The target is dihydrofolate reductase from Actinotignum urinale.

Target sequence: MLLGTIWAQGHNRGIAVGHKLPWRIPEDFRFFKETVSNCPVLMGRVTWEACGRKPLPGCDTYVVTRNENYETPGATRCSTLDEALGKLRETQAPIAWILGGAHIYAETQKYCDICVITHVDMTPDNADVFAPQLDDDWETWARSPQTGSWHTSTNGIRYRYEVLTRPGTAVPRGVLPTVPDASFFNTL

Starting nanobody, numbered sequentially along the chain: QVQLVESGGGLVQAGGSLRLSCAASGFTFSDSPMHWYRQAPGKEREWVAAIRPDGTSTHYADSVKGRFTISRDNAKNTVYLQMNSLKPEDTAVYYCNVRIQLEFLTPDDYWGQGTQVTVSA

The two are predicted to dock like this:
């Protein structure tokens, strides 16, 4: 089973300001949903609450919290990261996704095979949550656009995708959206 | 069209050395990470080494760390594998690999024909 992380970041690796995204990119939200659709997902309590305390549709959701009395309707509560990772492996899914927050991204990086980053052409100066520093051995596996240029959202915000893997990782077909949005090709 | 041509394989005694080369064409070599893989008889192909496009970082499978060195010459579109302190278990066909993205987030693997390395006891 592959283990992947997925997030969007600004130029300073900023992810959030006051528990909210510093941008609104509908195309990236669709990409995220398509990527994690029907996969097992793991998140911390704060991310679970930011998602409205309900699982993503079609996703077996695992929530890590030390609070044994914390209720996660429709999701599996795990007391430790090791418990949650064990349960992900039991699903025998081809891939599982780590959805954050920053502490979970940092603690899980050593186990991850794939990292999916949306680079947003913004620097959120007041960001209080950041993406982890990546290990030395991550290599770019794919980009969109291929040229390293930018997509433009309908609201004018520029963004690009980078998918990184550990060296020698075999990525099965269908792990990422394989039918590109025609607008992505037309903006090249 | 993407082409990878390995050379430099042969028969060598244990403790010996070989240097493999892979000549690359049909893609932007200086933008691509390059890999070496190997396949022993009756086994699956296994990853051996990786090098970044600019040559600044190298990574190795645990079985070859400290014995093998990957390098590249972007002016010659060539990647190398220096294999020192060779062991009989290093006997395999060695393959050069590149992943090329032609479509949105769907890279394909490209392989050379391979070069045989045989290490005698």

All structures and effects described here come from a predictive model and may not reflect real binding.

The first mutant combines p.Ser57Arg in CDR2 with p.Phe104Gly in CDR3, and is predicted to outperform the starting design. Ser57 only grazes the target's Asp136, whereas arginine forms salt bridges with both Asp136 and Asp137. Position 104 makes little contact before or after, but the binder's neighboring Leu105 gains contact with the target's Val179. Charge pairing is a plausible cause, though the edits cannot be judged separately. Both enter the running best.

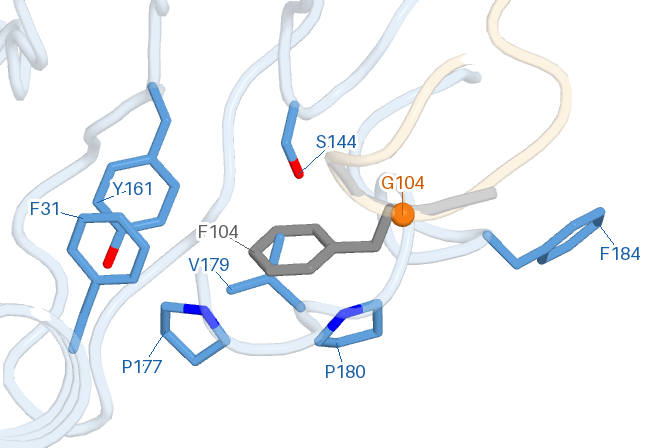
The p.Phe104Gly site near the target's Val179 and Phe184, with the old side chain gray, the new one orange and target residues blue. Here and below, any dashes link polar atoms that lie close in one sampled model; the description keeps to bonds found in a majority of the models.

Applied to this binder, p.Leu102Thr in CDR3 yields a tighter predicted binder and is kept. Leucine merely brushes the target's Gln146, while threonine hydrogen-bonds to it through its backbone. The new side chain may therefore help indirectly, by influencing how the loop lies.

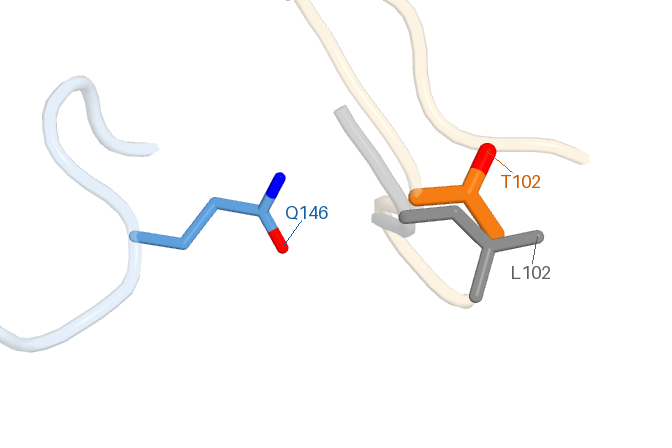
The p.Leu102Thr edit beside the target's Gln146.

Were the binder to take on p.Gln101Trp in CDR3, the expected result would be a large loss of binding. Gln101 rests against the target's Ala142 and Gln146 and hydrogen-bonds to the backbone of Arg143. With tryptophan, the binder cannot be placed reliably. The bulky ring may not fit, and glutamine stays.

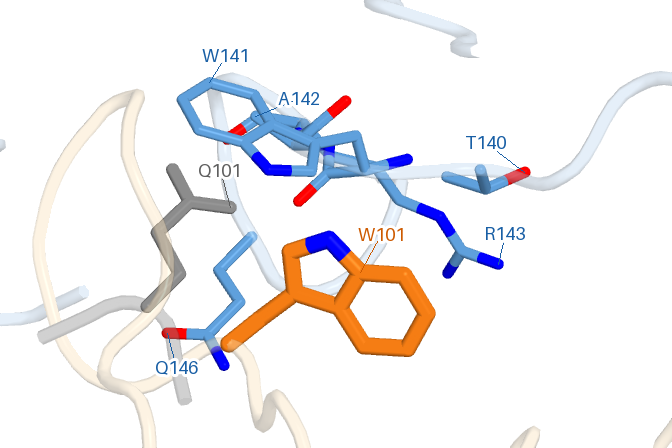
The p.Gln101Trp site with target residues Thr140 to Arg143 and Gln146.

The next mutant, p.Gln101Pro, is predicted to underperform the running best. Proline cannot donate glutamine's hydrogen bond, and here it retains only a faint contact with the target's Arg143. In this version of the loop, nothing seems to compensate, so the edit is dropped.

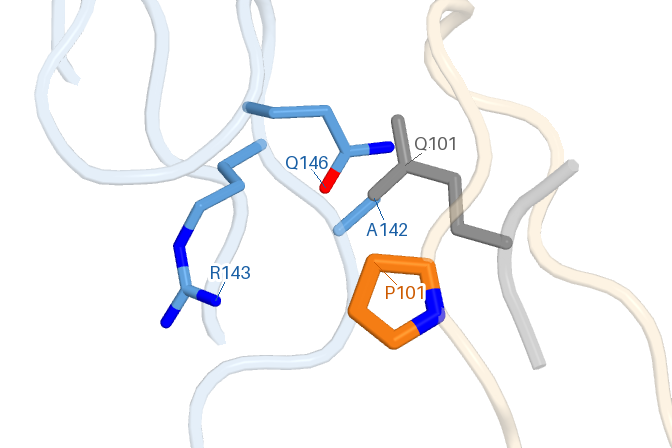
The p.Gln101Pro edit near the target's Ala142, Arg143 and Gln146.

Together, p.Arg52Lys and p.Arg57Lys in CDR2 yield a binder predicted to be roughly equivalent to the running best. Position 52 loses its hydrogen bond to the backbone of the target's Asp136, and Lys57 bridges to Asp136 but not Asp137. Preserving the positive charge may be enough. The arginines remain.

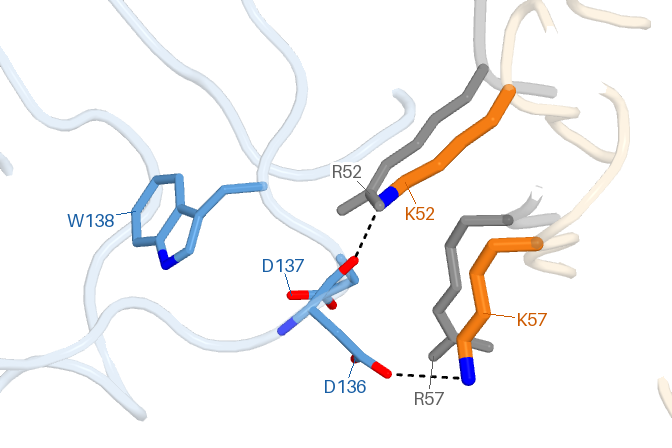
The p.Arg52Lys and p.Arg57Lys edits with the target's Asp136, Asp137 and Trp138.

With p.His59Tyr in CDR2 and p.Glu103Gly in CDR3, the predicted result is an improvement in binding. Tyrosine keeps histidine's packing against the target's Asp137 and Pro167, but hydrogen-bonds to the Asp136 backbone instead of to Asp137. Position 103 still only skims the target's Gln146, and the binder's Thr102 loses its bond to that residue. These contacts do not show which edit helps. Both carry forward.

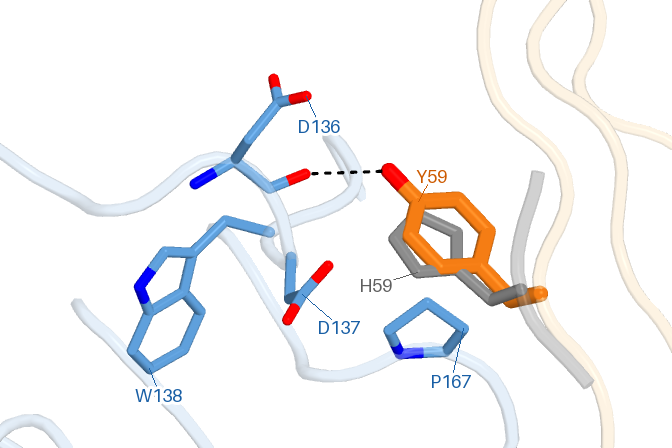
The p.His59Tyr edit among the target's Asp136, Asp137, Trp138 and Pro167.

The CDR2 pair p.Arg57Lys and p.Tyr59His is expected to match the running best. Lysine keeps the salt bridge to the target's Asp136 and gives up the one to Asp137. Histidine loses the backbone hydrogen bond but still lies against the target's Asp137 and Pro167. Charge and ring packing survive, which may explain the tolerance. Neither edit is kept.

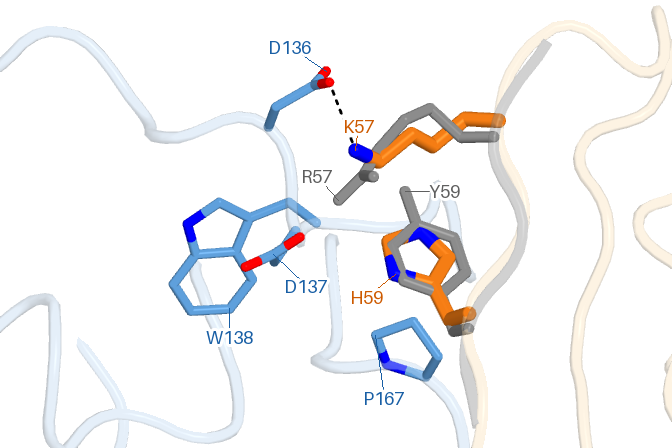
The p.Arg57Lys and p.Tyr59His edits near the target's Asp136, Asp137 and Pro167.

Combining p.Arg52Lys in CDR2 with p.Pro107Ile in CDR3 yields about the same predicted affinity. Position 52 goes from marginal contact to none that persists, while isoleucine extends proline's packing from the target's Trp141 to Ala142. Elsewhere, the binder's Arg57 and Tyr59 lose polar bonds to the target's Asp136, and Leu105 loses contact with the target's Tyr161. Gains and losses may cancel, and the running best stands.

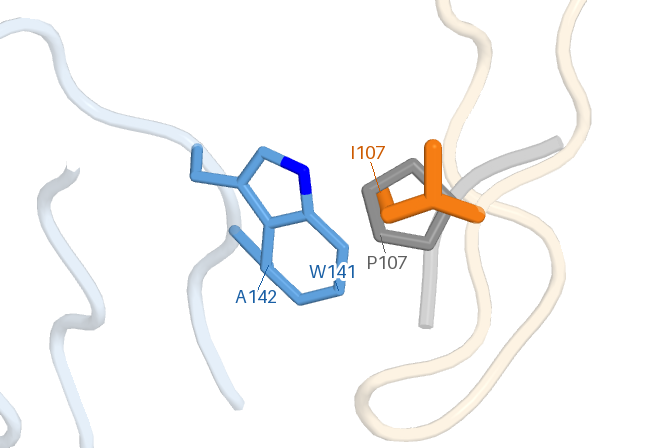
The p.Pro107Ile edit beside the target's Trp141 and Ala142.

Were the binder to adopt p.Pro33Ala in CDR1 and p.Leu105Pro in CDR3, predicted binding would fall sharply. Position 33 grazes the target's Glu139 either way. Leu105, however, nestles among the target's Phe31, Ala142, Arg143, Ser144, Tyr161, Val163, Leu176 and Val179. Proline leaves this largely hydrophobic pocket and meets the target's Ser183 and Phe184 instead. The vacated pocket is the likelier cause, although the edit is not isolated. Both edits are discarded.

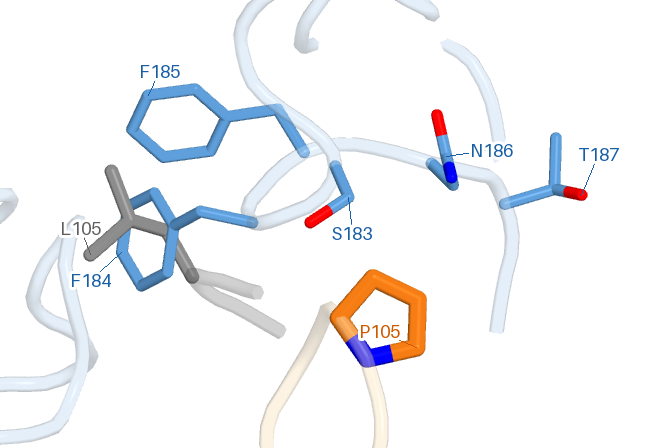
The p.Leu105Pro edit near target residues Ser183 to Thr187, with the old binder overlaid on the new pose.

The mutant carrying p.Tyr59His in CDR2 and p.Thr106Ser in CDR3 is predicted to be level with the running best. Histidine trades the bond to the target's Asp136 backbone for one to Asp137, and keeps the ring packing. Serine loses only threonine's glancing contacts with the target's Trp141 and Leu176. Neither is adopted. Since restoring histidine again costs little, p.Glu103Gly may have supplied the earlier gain.

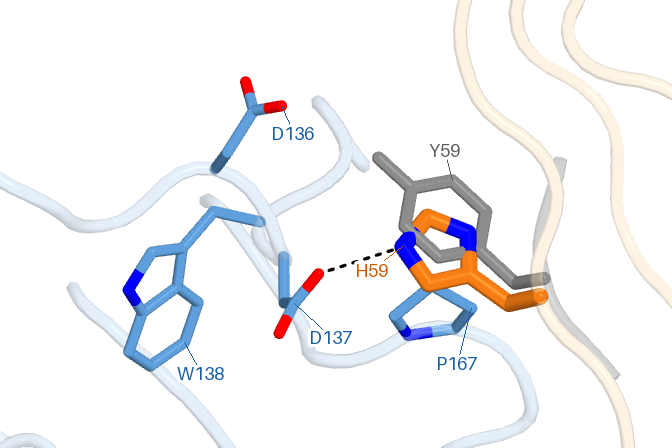
The p.Tyr59His edit with the target's Asp136, Asp137 and Pro167.

On its own, p.Pro107Asn in CDR3 yields a tighter modelled binder and joins the running best. Asparagine keeps proline's contact with the target's Trp141 and adds a hydrogen bond to that residue's backbone. An exposed strand backbone offers polar partners, which an amide can use and a hydrocarbon side chain cannot. This probably accounts for the gain.

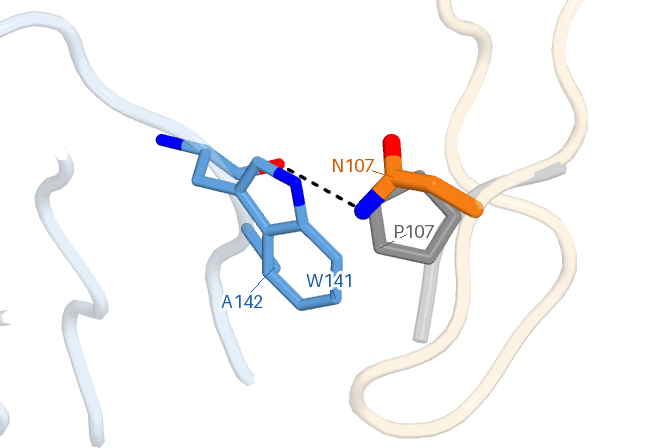
The p.Pro107Asn edit next to the target's Trp141 and Ala142.

With p.Thr106Gly in CDR3, the expected result is essentially no change in binding. Threonine scarcely reaches the target's Trp141, and glycine makes no lasting contact. As with serine, there seems to be little to lose here. Thr106 stays.

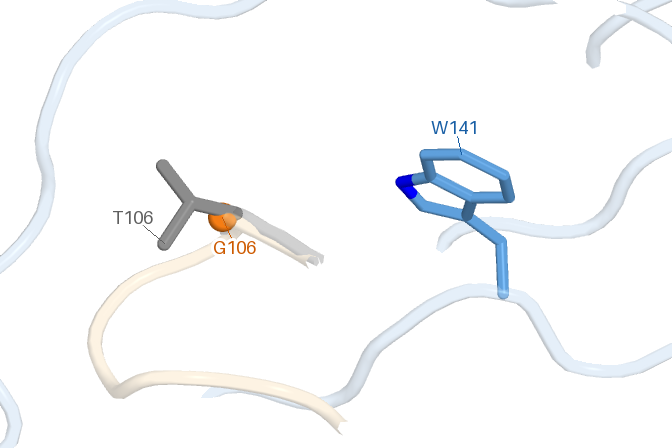
The p.Thr106Gly site near the target's Trp141.

The CDR2 mutant p.Tyr59Phe is predicted to match the running best. Removing the hydroxyl removes the hydrogen bond to the target's Asp136 backbone, while the ring still rests on Asp137 and Pro167. That bond therefore appears dispensable, though tyrosine is retained.

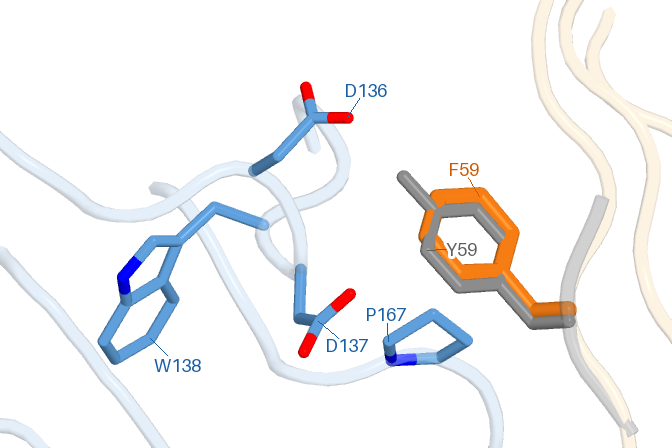
The p.Tyr59Phe edit with the target's Asp136, Asp137 and Pro167.

Introducing p.Gly104Arg in CDR3 yields a looser predicted binder. Glycine lies lightly against the target's Arg143, Val179 and Asp181, whereas arginine leans on Thr178. The binder's Gly103 gains a backbone bond to the target's Gln146, but Arg57 loses its salt bridge to the target's Asp137. A long side chain here may shift the binder's seating, and glycine stays.

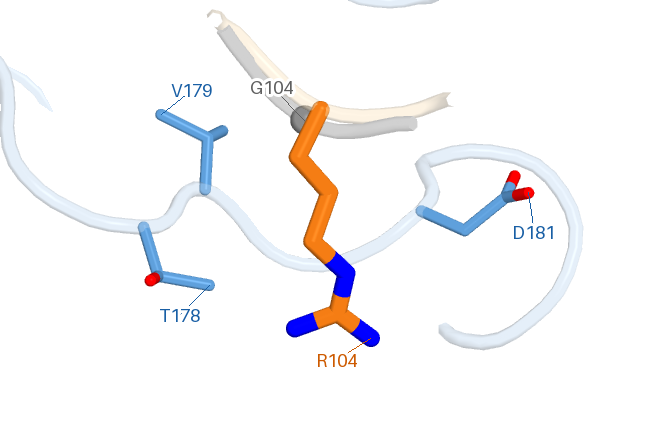
The p.Gly104Arg edit near the target's Thr178, Val179 and Asp181.

Were the binder to take on p.Arg57Glu in CDR2 and p.Gly104Pro in CDR3, the computed result would be a loss of binding. Glutamate replaces the salt bridges to the target's Asp136 and Asp137 with a like charge close to Asp136. Pro104 makes only slight contact, and the binder's Leu105 loses touch with the target's Leu176 and Val179. Charge repulsion and a stiffer loop could both contribute. Neither edit is kept.

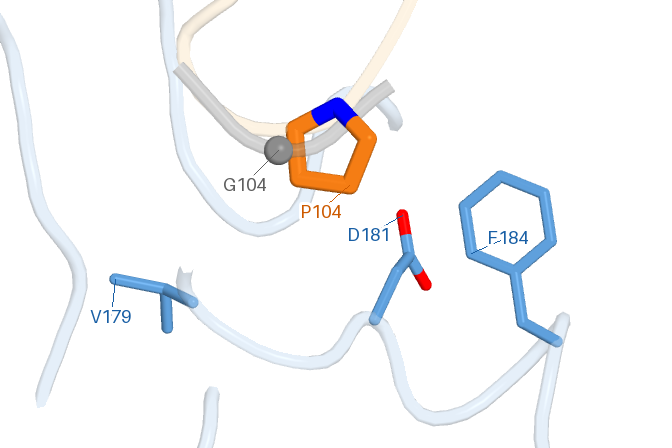
The p.Gly104Pro edit near the target's Val179, Asp181 and Phe184.

The CDR3 edit p.Gln101Pro, now made in a binder carrying Tyr59, Gly103 and Asn107, is predicted to outperform the running best and is kept. Glutamine's hydrogen bonds to the target's Arg143 and Gln146 disappear, but proline lies along the strand from Thr140 to Arg143. The same edit made hardly any contact earlier. The intervening CDR3 changes may let the loop seat the ring, so an edit's value can depend on its neighbors.

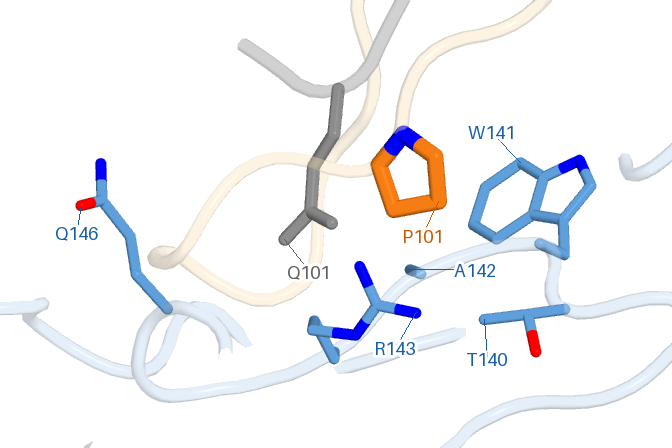
The p.Gln101Pro edit with target residues Thr140 to Arg143 and Gln146.

Together, p.Arg57Ala in CDR2 and p.Leu105Val in CDR3 yield a far looser predicted binder. Arg57 had paired with the target's Asp137, while Leu105 filled the pocket and bonded backbone to backbone with the target's Arg143. The mutant has no dependable modelled position, so its contacts cannot be read. Alanine removes the charge and valine shortens the pocket-filling side chain, and either could be responsible. Both are rejected.

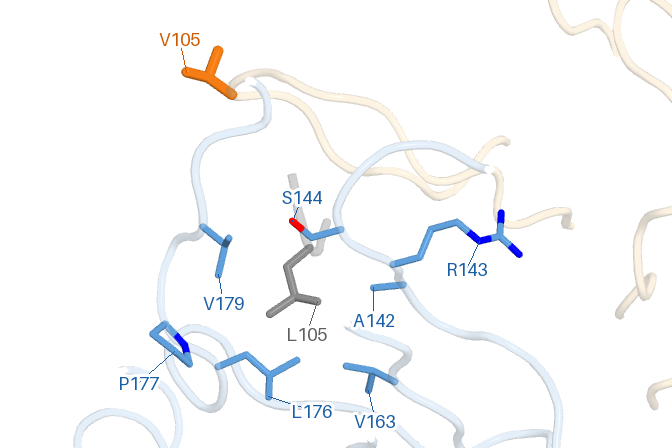
The p.Leu105Val edit near the target's Arg143, Val163, Leu176 and Val179, with the mutant overlaid on the earlier pose.

The best design overall carries p.Ser57Arg, p.His59Tyr, p.Gln101Pro, p.Leu102Thr, p.Glu103Gly, p.Phe104Gly and p.Pro107Asn. It is predicted to bind far better than the starting nanobody, with a confidently modelled interface.

Final sequence: QVQLVESGGGLVQAGGSLRLSCAASGFTFSDSPMHWYRQAPGKEREWVAAIRPDGTRTYYADSVKGRFTISRDNAKNTVYLQMNSLKPEDTAVYYCNVRIPTGGLTNDDYWGQGTQVTVSA

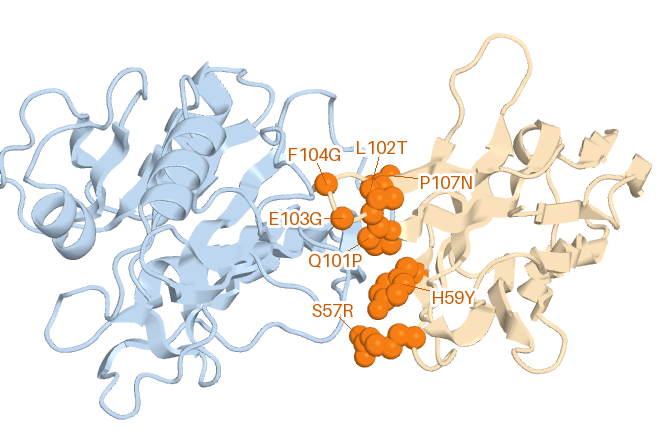
The final complex, with the target pale blue, the binder pale orange and the changed side chains as orange spheres.

Against this target, the predictions favor leucine at binder position 105, in the pocket lined by the target's Phe31, Val163, Leu176 and Val179, and a positive charge at 57, facing the target's Asp136 and Asp137. Along the target's strand around Trp141, they favor asparagine at 107 for its bond to the backbone and, once the loop is remodelled, proline at 101. Threonine at 102 and glycines at 103 and 104 complete that loop.

At binder position 59, tyrosine, histidine and phenylalanine all supply a ring against the target's Pro167. Position 52 tolerates lysine, and 106 tolerates smaller residues. The binder's Pro33 and His35 meet the target's Glu139, Trp47 meets Pro167 and Gly168, and Arg99 meets Trp141, though none is tested alone. The predictions argue against tryptophan at 101 and arginine at 104. On the evidence of paired edits, they also discourage losing or reversing the charge at 57, proline at 104, and replacing Leu105 with proline or valine.